The binder covers a surface of the ribonuclease P protein component from Candidatus Falkowbacteria where helices border a group of strands. Aromatic and aliphatic side chains lie exposed there, with lysines scattered around them. The binder is a helical miniprotein of 76 residues. All structures and binding effects described here are computed estimates, which only experiments could confirm.

Target sequence: MLPKANRLLKKEDFQKAWKGGGSFYTKNLGFKLRKTTNTTLKLGVVVSNKISKLATVRNKIKRQIREAVHSHIKDIAPGGYDLVIIALPNILKKPLEDIRKDVVIALNCFKILKK

Starting binder: HPPPPKTPEEAIAQFDRFRSRVFATGRASDRIFDILVDGLVDVKAGAESGLLDALERMRPVDPDLAREVAEVMARQ

Computed backbone of the complex, before any changes:
Amino acid sequence: MLPKANRLLKKEDFQKAWKGGGSFYTKNLGFKLRKTTNTTLKLGVVVSNKISKLATVRNKIKRQIREAVHSHIKDIAPGGYDLVIIALPNILKKPLEDIRKDVVIALNCFKILKK
Amino acid sequence: HPPPPKTPEEAIAQFDRFRSRVFATGRASDRIFDILVDGLVDVKAGAESGLLDALERMRPVDPDLAREVAEVMARQ
Repeated sequence: MLPKANRLLKKEDFQKAWKGGGSFYTKNLGFKLRKTTNTTLKLGVVVSNKISKLATVRNKIKRQIREAVHSHIKDIAPGGYDLVIIALPNILKKPLEDIRKDVVIALNCFKILKK
Repeated sequence: HPPPPKTPEEAIAQFDRFRSRVFATGRASDRIFDILVDGLVDVKAGAESGLLDALERMRPVDPDLAREVAEVMARQ
């Protein structure tokens, strides 16, 4: 489970990441990254009602995305990052494994993996 | 009236510029943020009019913001 210390809490911080951060898209997810002066990664996850009108489905997708990021958090280079992930329509009925693959691709694209 | 995009990649890039312009004003409310997220989802689903639809949804929420951004986007 992704700790609360690694979660973006304020909507303003979500917007800052979208304003000037780098963008990357896979089939299933949109990613925005902003480097910060903090020392940790902070993750915000957005799942629109347009993805599903069922709150249980949206909450499951949020949990899957958080788990995918959490499984790689030790692989992320030292530094402060705000990462916002937005679910895209293709994510419906995708298993956690597909979400993990998309996350790794994005982390590599942003050049924030160790080594 | 920004020009329609020719490809899905252009539609996404155009929407990202629109979103960045909205946030550059420093005035985006939570409702505006939600409209922009919905618009991105629509564009990624193939709705090439997603930018115009988002702009029209913004108009009743913050008409001054919507006008300002529409004017900037029309000049590209």

The binder's first helix lies against the target's Trp18 and Tyr25, while its second runs from the target's Lys11 past Val46 and Ile86 to Lys50. Every edit is in the binder, and each variant is built on the best design so far and compared with it.

## Positions 16 and 33

What happens when Asp16His and Phe33Leu are made together? The variant ranks far worse. In the starting design, Asp16 on the first helix hydrogen-bonds to the target's Tyr25, and Phe33 on the second nestles among the target's Lys11, Phe14, Gln15, Trp18 and Val46. The edits remove a negative charge and a broad ring at once. The model cannot place this variant reliably, so its contacts are unknown and neither edit can be singled out. The starting design stays.

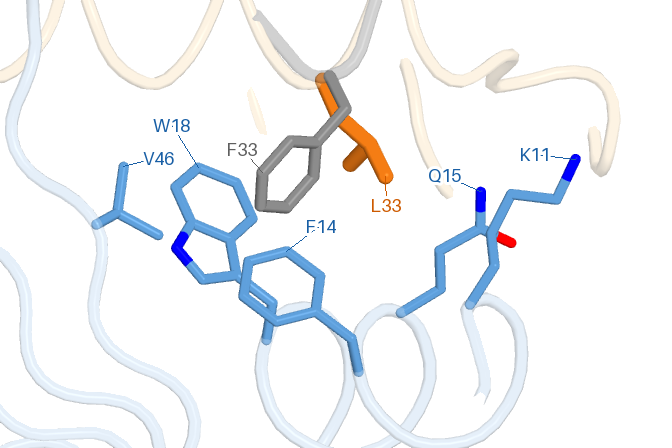
Phe33Leu beside the target's Lys11, Phe14, Gln15, Trp18 and Val46, with the old side chain in gray, the new one in orange and target residues in blue. The close-ups each come from a single predicted structure, whose polar contacts are dashed; the text follows the consensus of the predictions, so the two can differ.

## Position 44

How does Lys44Phe fare on the second helix? It is predicted to be beneficial. The lysine touches the target's Leu88, and the phenylalanine keeps that contact while also reaching Tyr25. A ring probably suits these aromatic and aliphatic neighbors better than a flexible chain with a charged tip. The edit is carried forward.

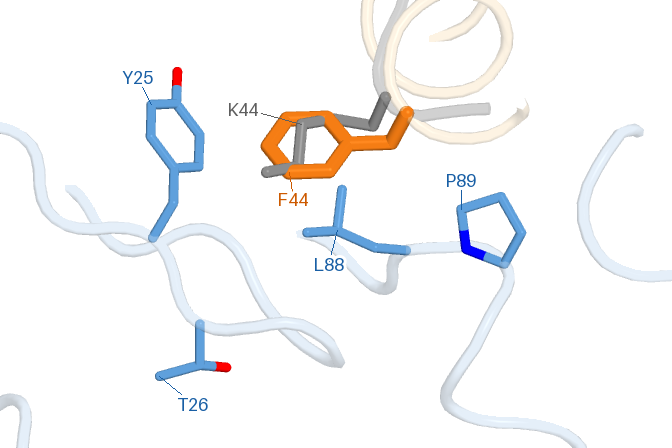
Lys44Phe with the target's Tyr25, Thr26, Leu88 and Pro89.

## Position 19

What does Arg19Ala do on the first helix? By the model, it makes the binder more likely to bind. The arginine rests against the target's Trp18 but also brings a positive charge close to the target's Lys32. Alanine still touches Trp18, without the like charge.

Nearby, the binder's Asp16 gains hydrogen bonds to the target's Trp18 and Ser23, and its Ser20 gains one to the Trp18 backbone. In exchange, the binder's Asp30 loses a hydrogen bond to the target's Gln15, and its Phe33 and Asp34 let go of Lys11. Removing a bulky, repelled side chain may let the first helix settle more favorably. Ala19 joins Phe44 in the best design so far.

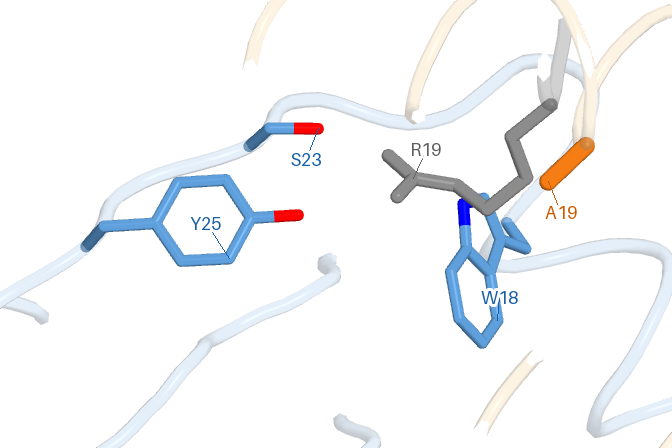
Arg19Ala with the target's Trp18, Ser23 and Tyr25.

## Positions 16 and 57

Where does Asp16Gln combined with Arg57Glu lead? This variant ranks far worse and is dropped. Asp16 hydrogen-bonds to the target's Trp18, Ser23 and Tyr25 and forms a salt bridge with Lys32, whereas the longer, neutral glutamine merely leans on Tyr25. The binder's Ile12 and Ser20 lose their contacts too, although its Phe33 and Asp34 recover the target's Lys11.

On the third helix, Arg57 only grazes the target's Lys50, and glutamate makes no lasting contact. The lost polar network at position 16 is the likelier cause, but the paired edits leave that an inference.

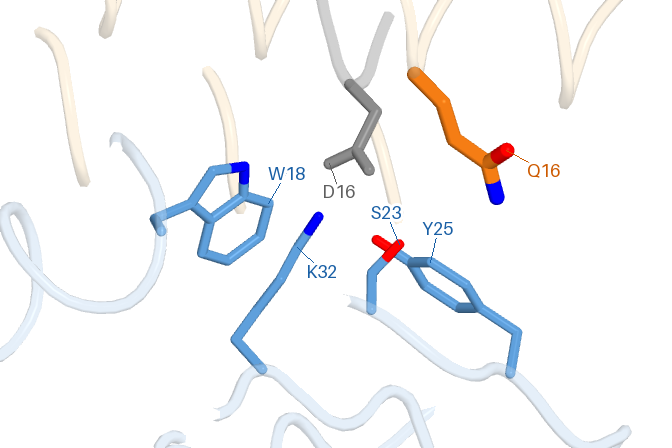
Asp16Gln with the target's Trp18, Ser23, Tyr25 and Lys32.

## Positions 15 and 23

What comes of pairing Phe15Tyr with Phe23Leu on the first helix? The pair ranks better. The binder's position 15 has no persistent target contact with either ring. Its Phe23 lies against the target's Gln15 and Trp18, and leucine keeps both while adding Lys19.

The binder's Leu36 now meets the target's Trp18, and its Phe33 and Asp34 regain Lys11. Meanwhile, its Ser20 loses the target's Trp18 backbone and Lys19, and Phe33 leaves Val46. The smaller leucine may let both helices fit around Trp18, though neither edit is tested alone. Both are carried forward.

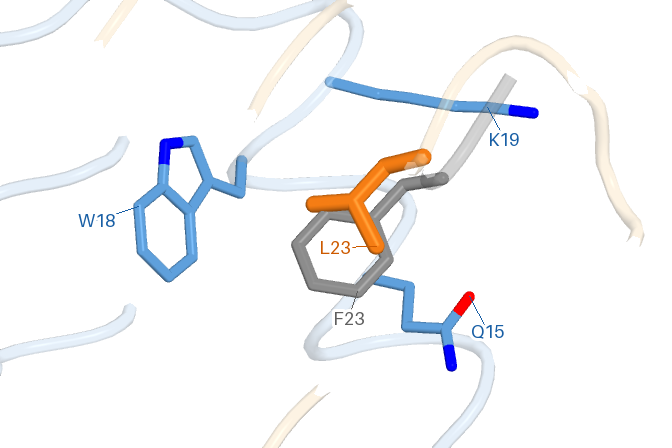
Phe23Leu with the target's Gln15, Trp18 and Lys19.

## Positions 49 and 60

Do Ser49Thr and Pro60Asp together change the picture? They are predicted to be neutral. Position 49 sits in a binder loop and position 60 in the third helix, and neither engages the target before or after. The binder's Asp16 loses its hydrogen bond to the target's Ser23, apparently at little cost. The edits are not kept.

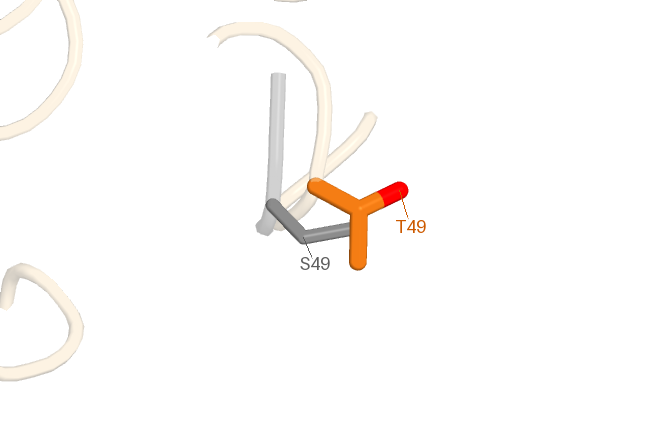
Ser49Thr, with no target residue close enough to be drawn.

## Position 60

And what of Pro60Asp alone? The ranking is about the same. An added negative charge might seem suited to a lysine-rich surface, but the aspartate, like the proline, finds no regular partner on the target. Pro60 stays.

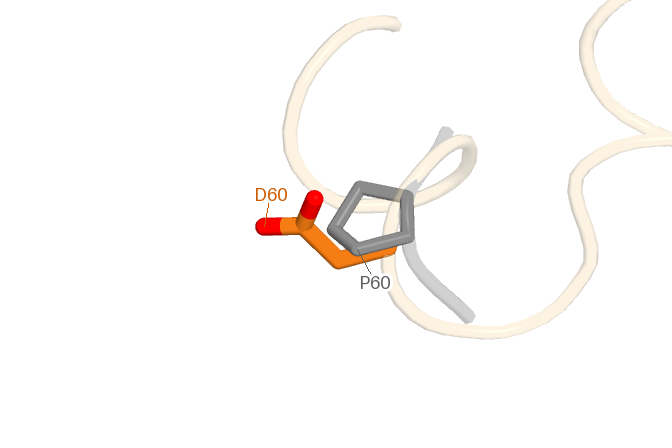
Pro60Asp, with no target residue near enough to show.

## Position 55

Does Leu55Ile matter in the third helix? By the model, the binder is about as likely to bind as before. The edit moves a branch within a hydrophobic side chain, and neither version holds a contact with the target. Leu55 is retained.

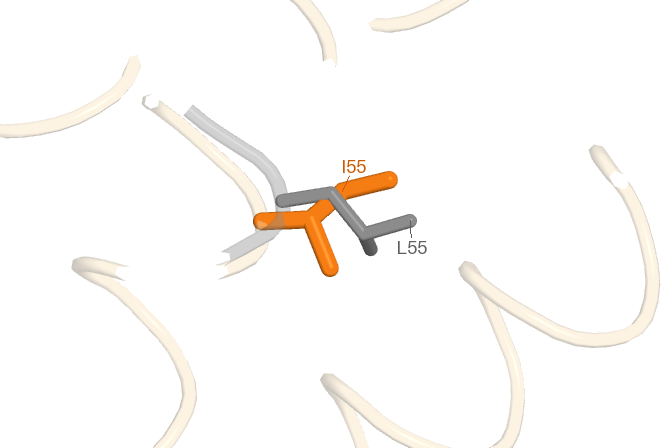
Leu55Ile, with no target residue within drawing range.

## Position 49

How does Ser49Thr do by itself? It too is predicted to be neutral. Threonine keeps the hydroxyl and adds a methyl group, but this loop position remains off the interface. The edit is left behind.

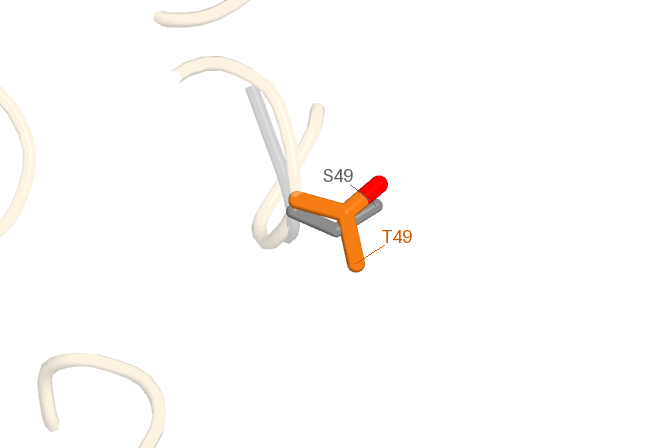
Ser49Thr as a single edit, with no target residue close enough to appear.

## Position 30

What follows from Asp30Glu on the second helix? The variant ranks level with the best design so far. Both acids lie against the target's Lys11, so the extra length preserves the charge and the partner without adding an interaction. Asp30 remains.

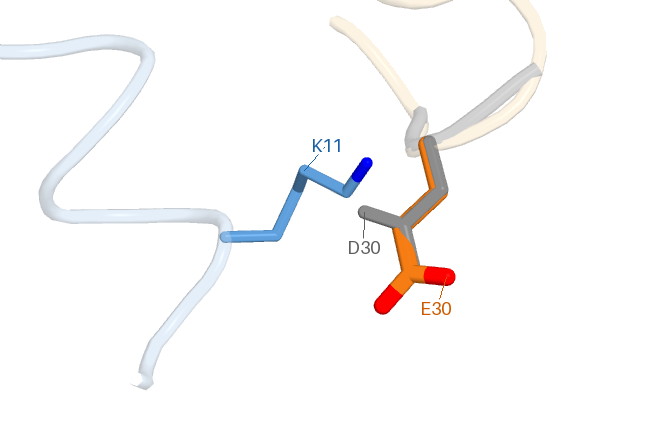
Asp30Glu with the target's Lys11.

## Position 33

How does the interface respond to Phe33Ile? The edit is predicted to be strongly deleterious. Phenylalanine spans the target's Lys11, Phe14, Gln15 and Trp18, while isoleucine reaches only Phe14 and Gln15. The binder's Asp16 also loses its hydrogen bonds to the target's Trp18 and Ser23. The salt bridge to the target's Lys11 passes from the binder's Asp34 to its Asp30, and its Val37 picks up Trp18.

A compact, branched side chain apparently cannot fill the space that the flat ring occupies. That fits the earlier variant containing Phe33Leu, although a second edit clouds that case. Phe33 stays.

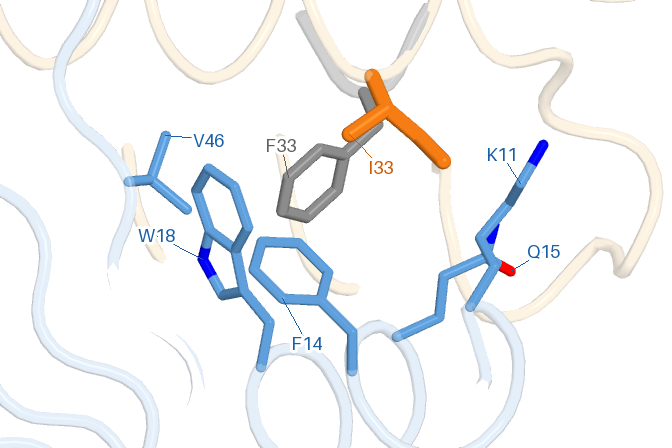
Phe33Ile with the target's Lys11, Phe14, Gln15, Trp18 and Val46.

## Position 42

What is the effect of Asp42Ile on the second helix? The variant is less likely to bind, by the model. Aspartate both touches the target's Lys50 and forms a salt bridge with it. Isoleucine keeps the touch but cannot pair with the charge, which probably explains the decline. A new contact between the binder's Val37 and the target's Trp18 does not make up for it, and the edit is discarded.

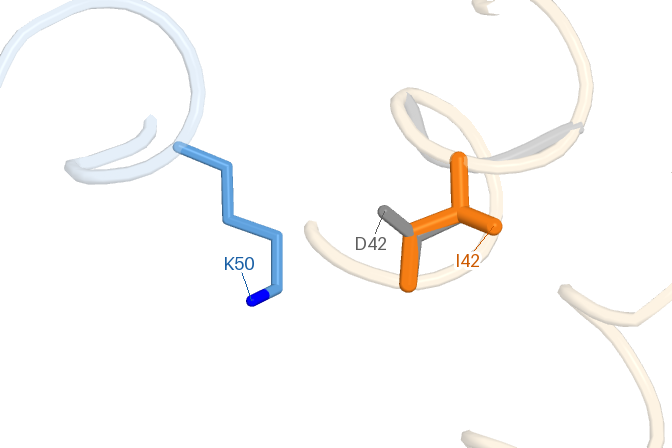
Asp42Ile with the target's Lys50.

## Positions 38 and 40

What if the second helix takes both Asp38Ala and Leu40Phe? The result ranks far worse. Alanine still touches the target's Lys50, but gives up the aspartate's charge and its hydrogen bond to Ser48. Phenylalanine meets the same target residues as leucine: Trp18, Tyr25, Ile86 and Leu88.

Around them, the binder's Asp16 no longer rests against the target's Tyr25 and its Leu36 leaves Trp18, while its Val37 gains Trp18 and its Val41 gains Lys50. The missing hydrogen bond, crowding by the ring, or both could be responsible. Neither edit is kept.

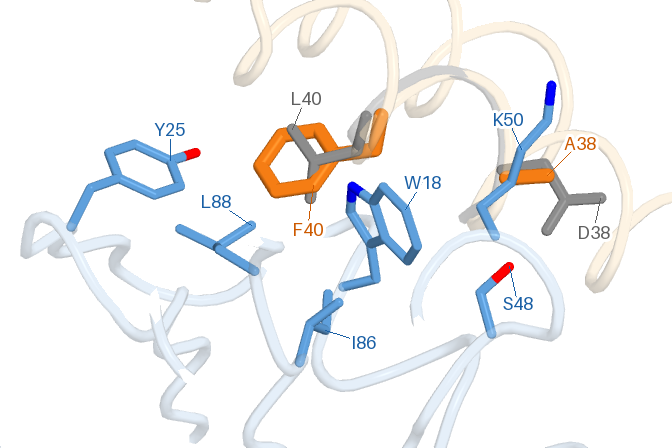
Leu40Phe and Asp38Ala with the target's Trp18, Tyr25, Ser48, Lys50, Ile86 and Leu88.

## Position 16

How does Asp16Asn compare? It ranks worse. Asparagine has nearly the shape of aspartate and still hydrogen-bonds to the target's Tyr25. However, the salt bridge with the target's Lys32 becomes a plain hydrogen bond, and the bonds to Trp18 and Ser23 disappear. The binder's Val37 gains a contact with Trp18.

This single edit suggests that the carboxylate itself matters, as it offers both a negative charge and oxygens that accept hydrogen bonds. The histidine and glutamine variants are consistent with that reading. Asp16 is retained.

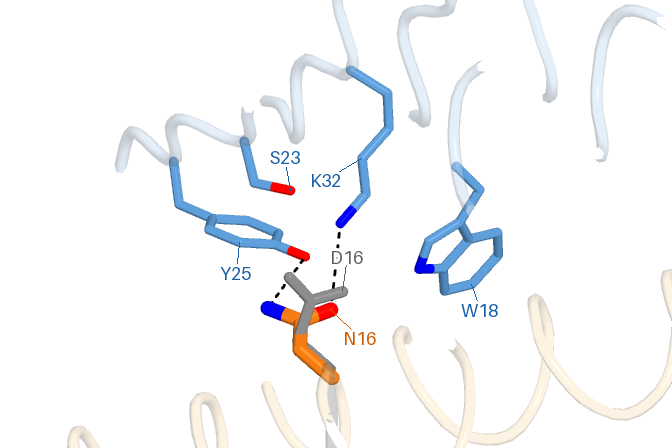
Asp16Asn with the target's Trp18, Ser23, Tyr25 and Lys32.

## Position 24

Does Ala24Ser shift anything on the first helix? The ranking is essentially unchanged. Alanine only brushes the target's Lys19, and serine does the same, with no new bond from its hydroxyl. Ala24 stays.

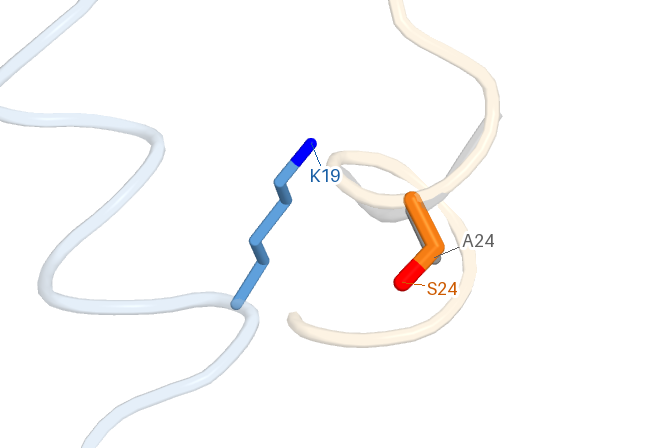
Ala24Ser with the target's Lys19.

## Position 37

What does Val37Leu bring to the second helix? By the model, the variant is much less likely to bind. Valine sits against the target's Val46, and leucine extends to Ser48 as well. Yet the binder's Leu36 loses the target's Trp18, and its Leu40 loses Leu88. The longer side chain may prop the helix away from the surface, gaining a contact at its neighbors' expense. The edit is not adopted.

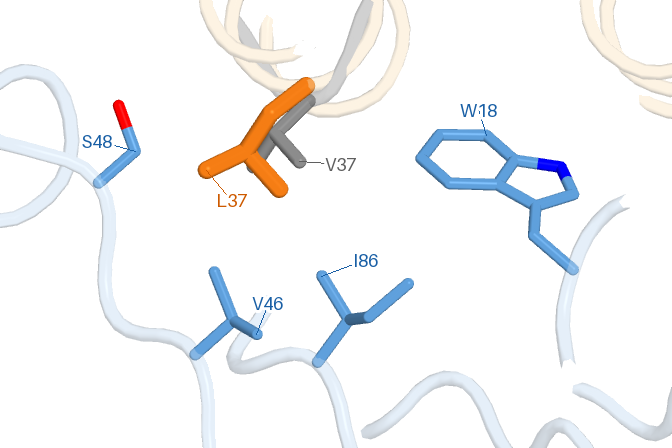
Val37Leu with the target's Trp18, Val46, Ser48 and Ile86.

## The resulting design

The best design overall carries Phe15Tyr, Arg19Ala, Phe23Leu and Lys44Phe. It ranks far better than the start, and its interface is modelled with confidence.

Final binder: HPPPPKTPEEAIAQYDRFASRVLATGRASDRIFDILVDGLVDVFAGAESGLLDALERMRPVDPDLAREVAEVMARQ

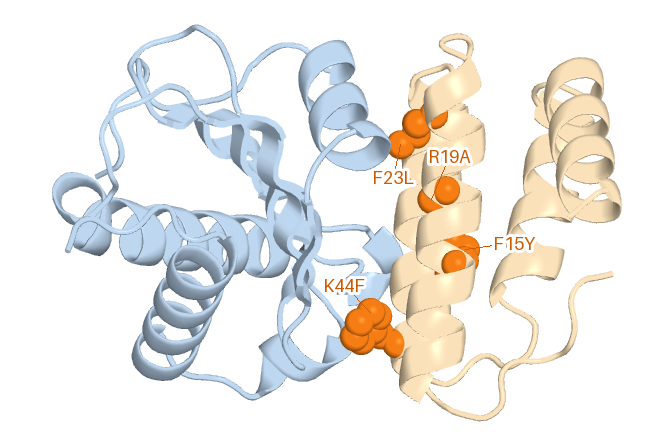
The whole final complex, with the target in pale blue, the binder in pale orange and side chains that differ from the start as orange spheres.

## What this target wants

The predictions favor a closely fitted hydrophobic center. That means phenylalanine at binder position 33 against the target's Phe14 and Trp18, a compact valine at 37 against Val46, and a ring at 44 against Tyr25 and Leu88. Alanine at binder position 19 is preferred to arginine beside the target's Trp18 and Lys32. The binder's Leu23, Leu36 and Leu40 also surround Trp18, though their separate contributions are untested.

Around this center, the predictions favor acids with definite partners: the binder's Asp16 with the target's Lys32, Trp18, Ser23 and Tyr25, and its Asp42 with Lys50. The binder's Asp34 pairs with the target's Lys11 and its Asp38 with Ser48, with less direct evidence of their worth.

The changes to avoid, by the model, are removing the charge at binder position 16 or 42, replacing the ring at 33 with an aliphatic side chain, lengthening 37, restoring arginine at 19, and combining Asp38Ala with Leu40Phe. The edits tried at 24, 30, 49, 55 and 60 leave predicted binding about where it was.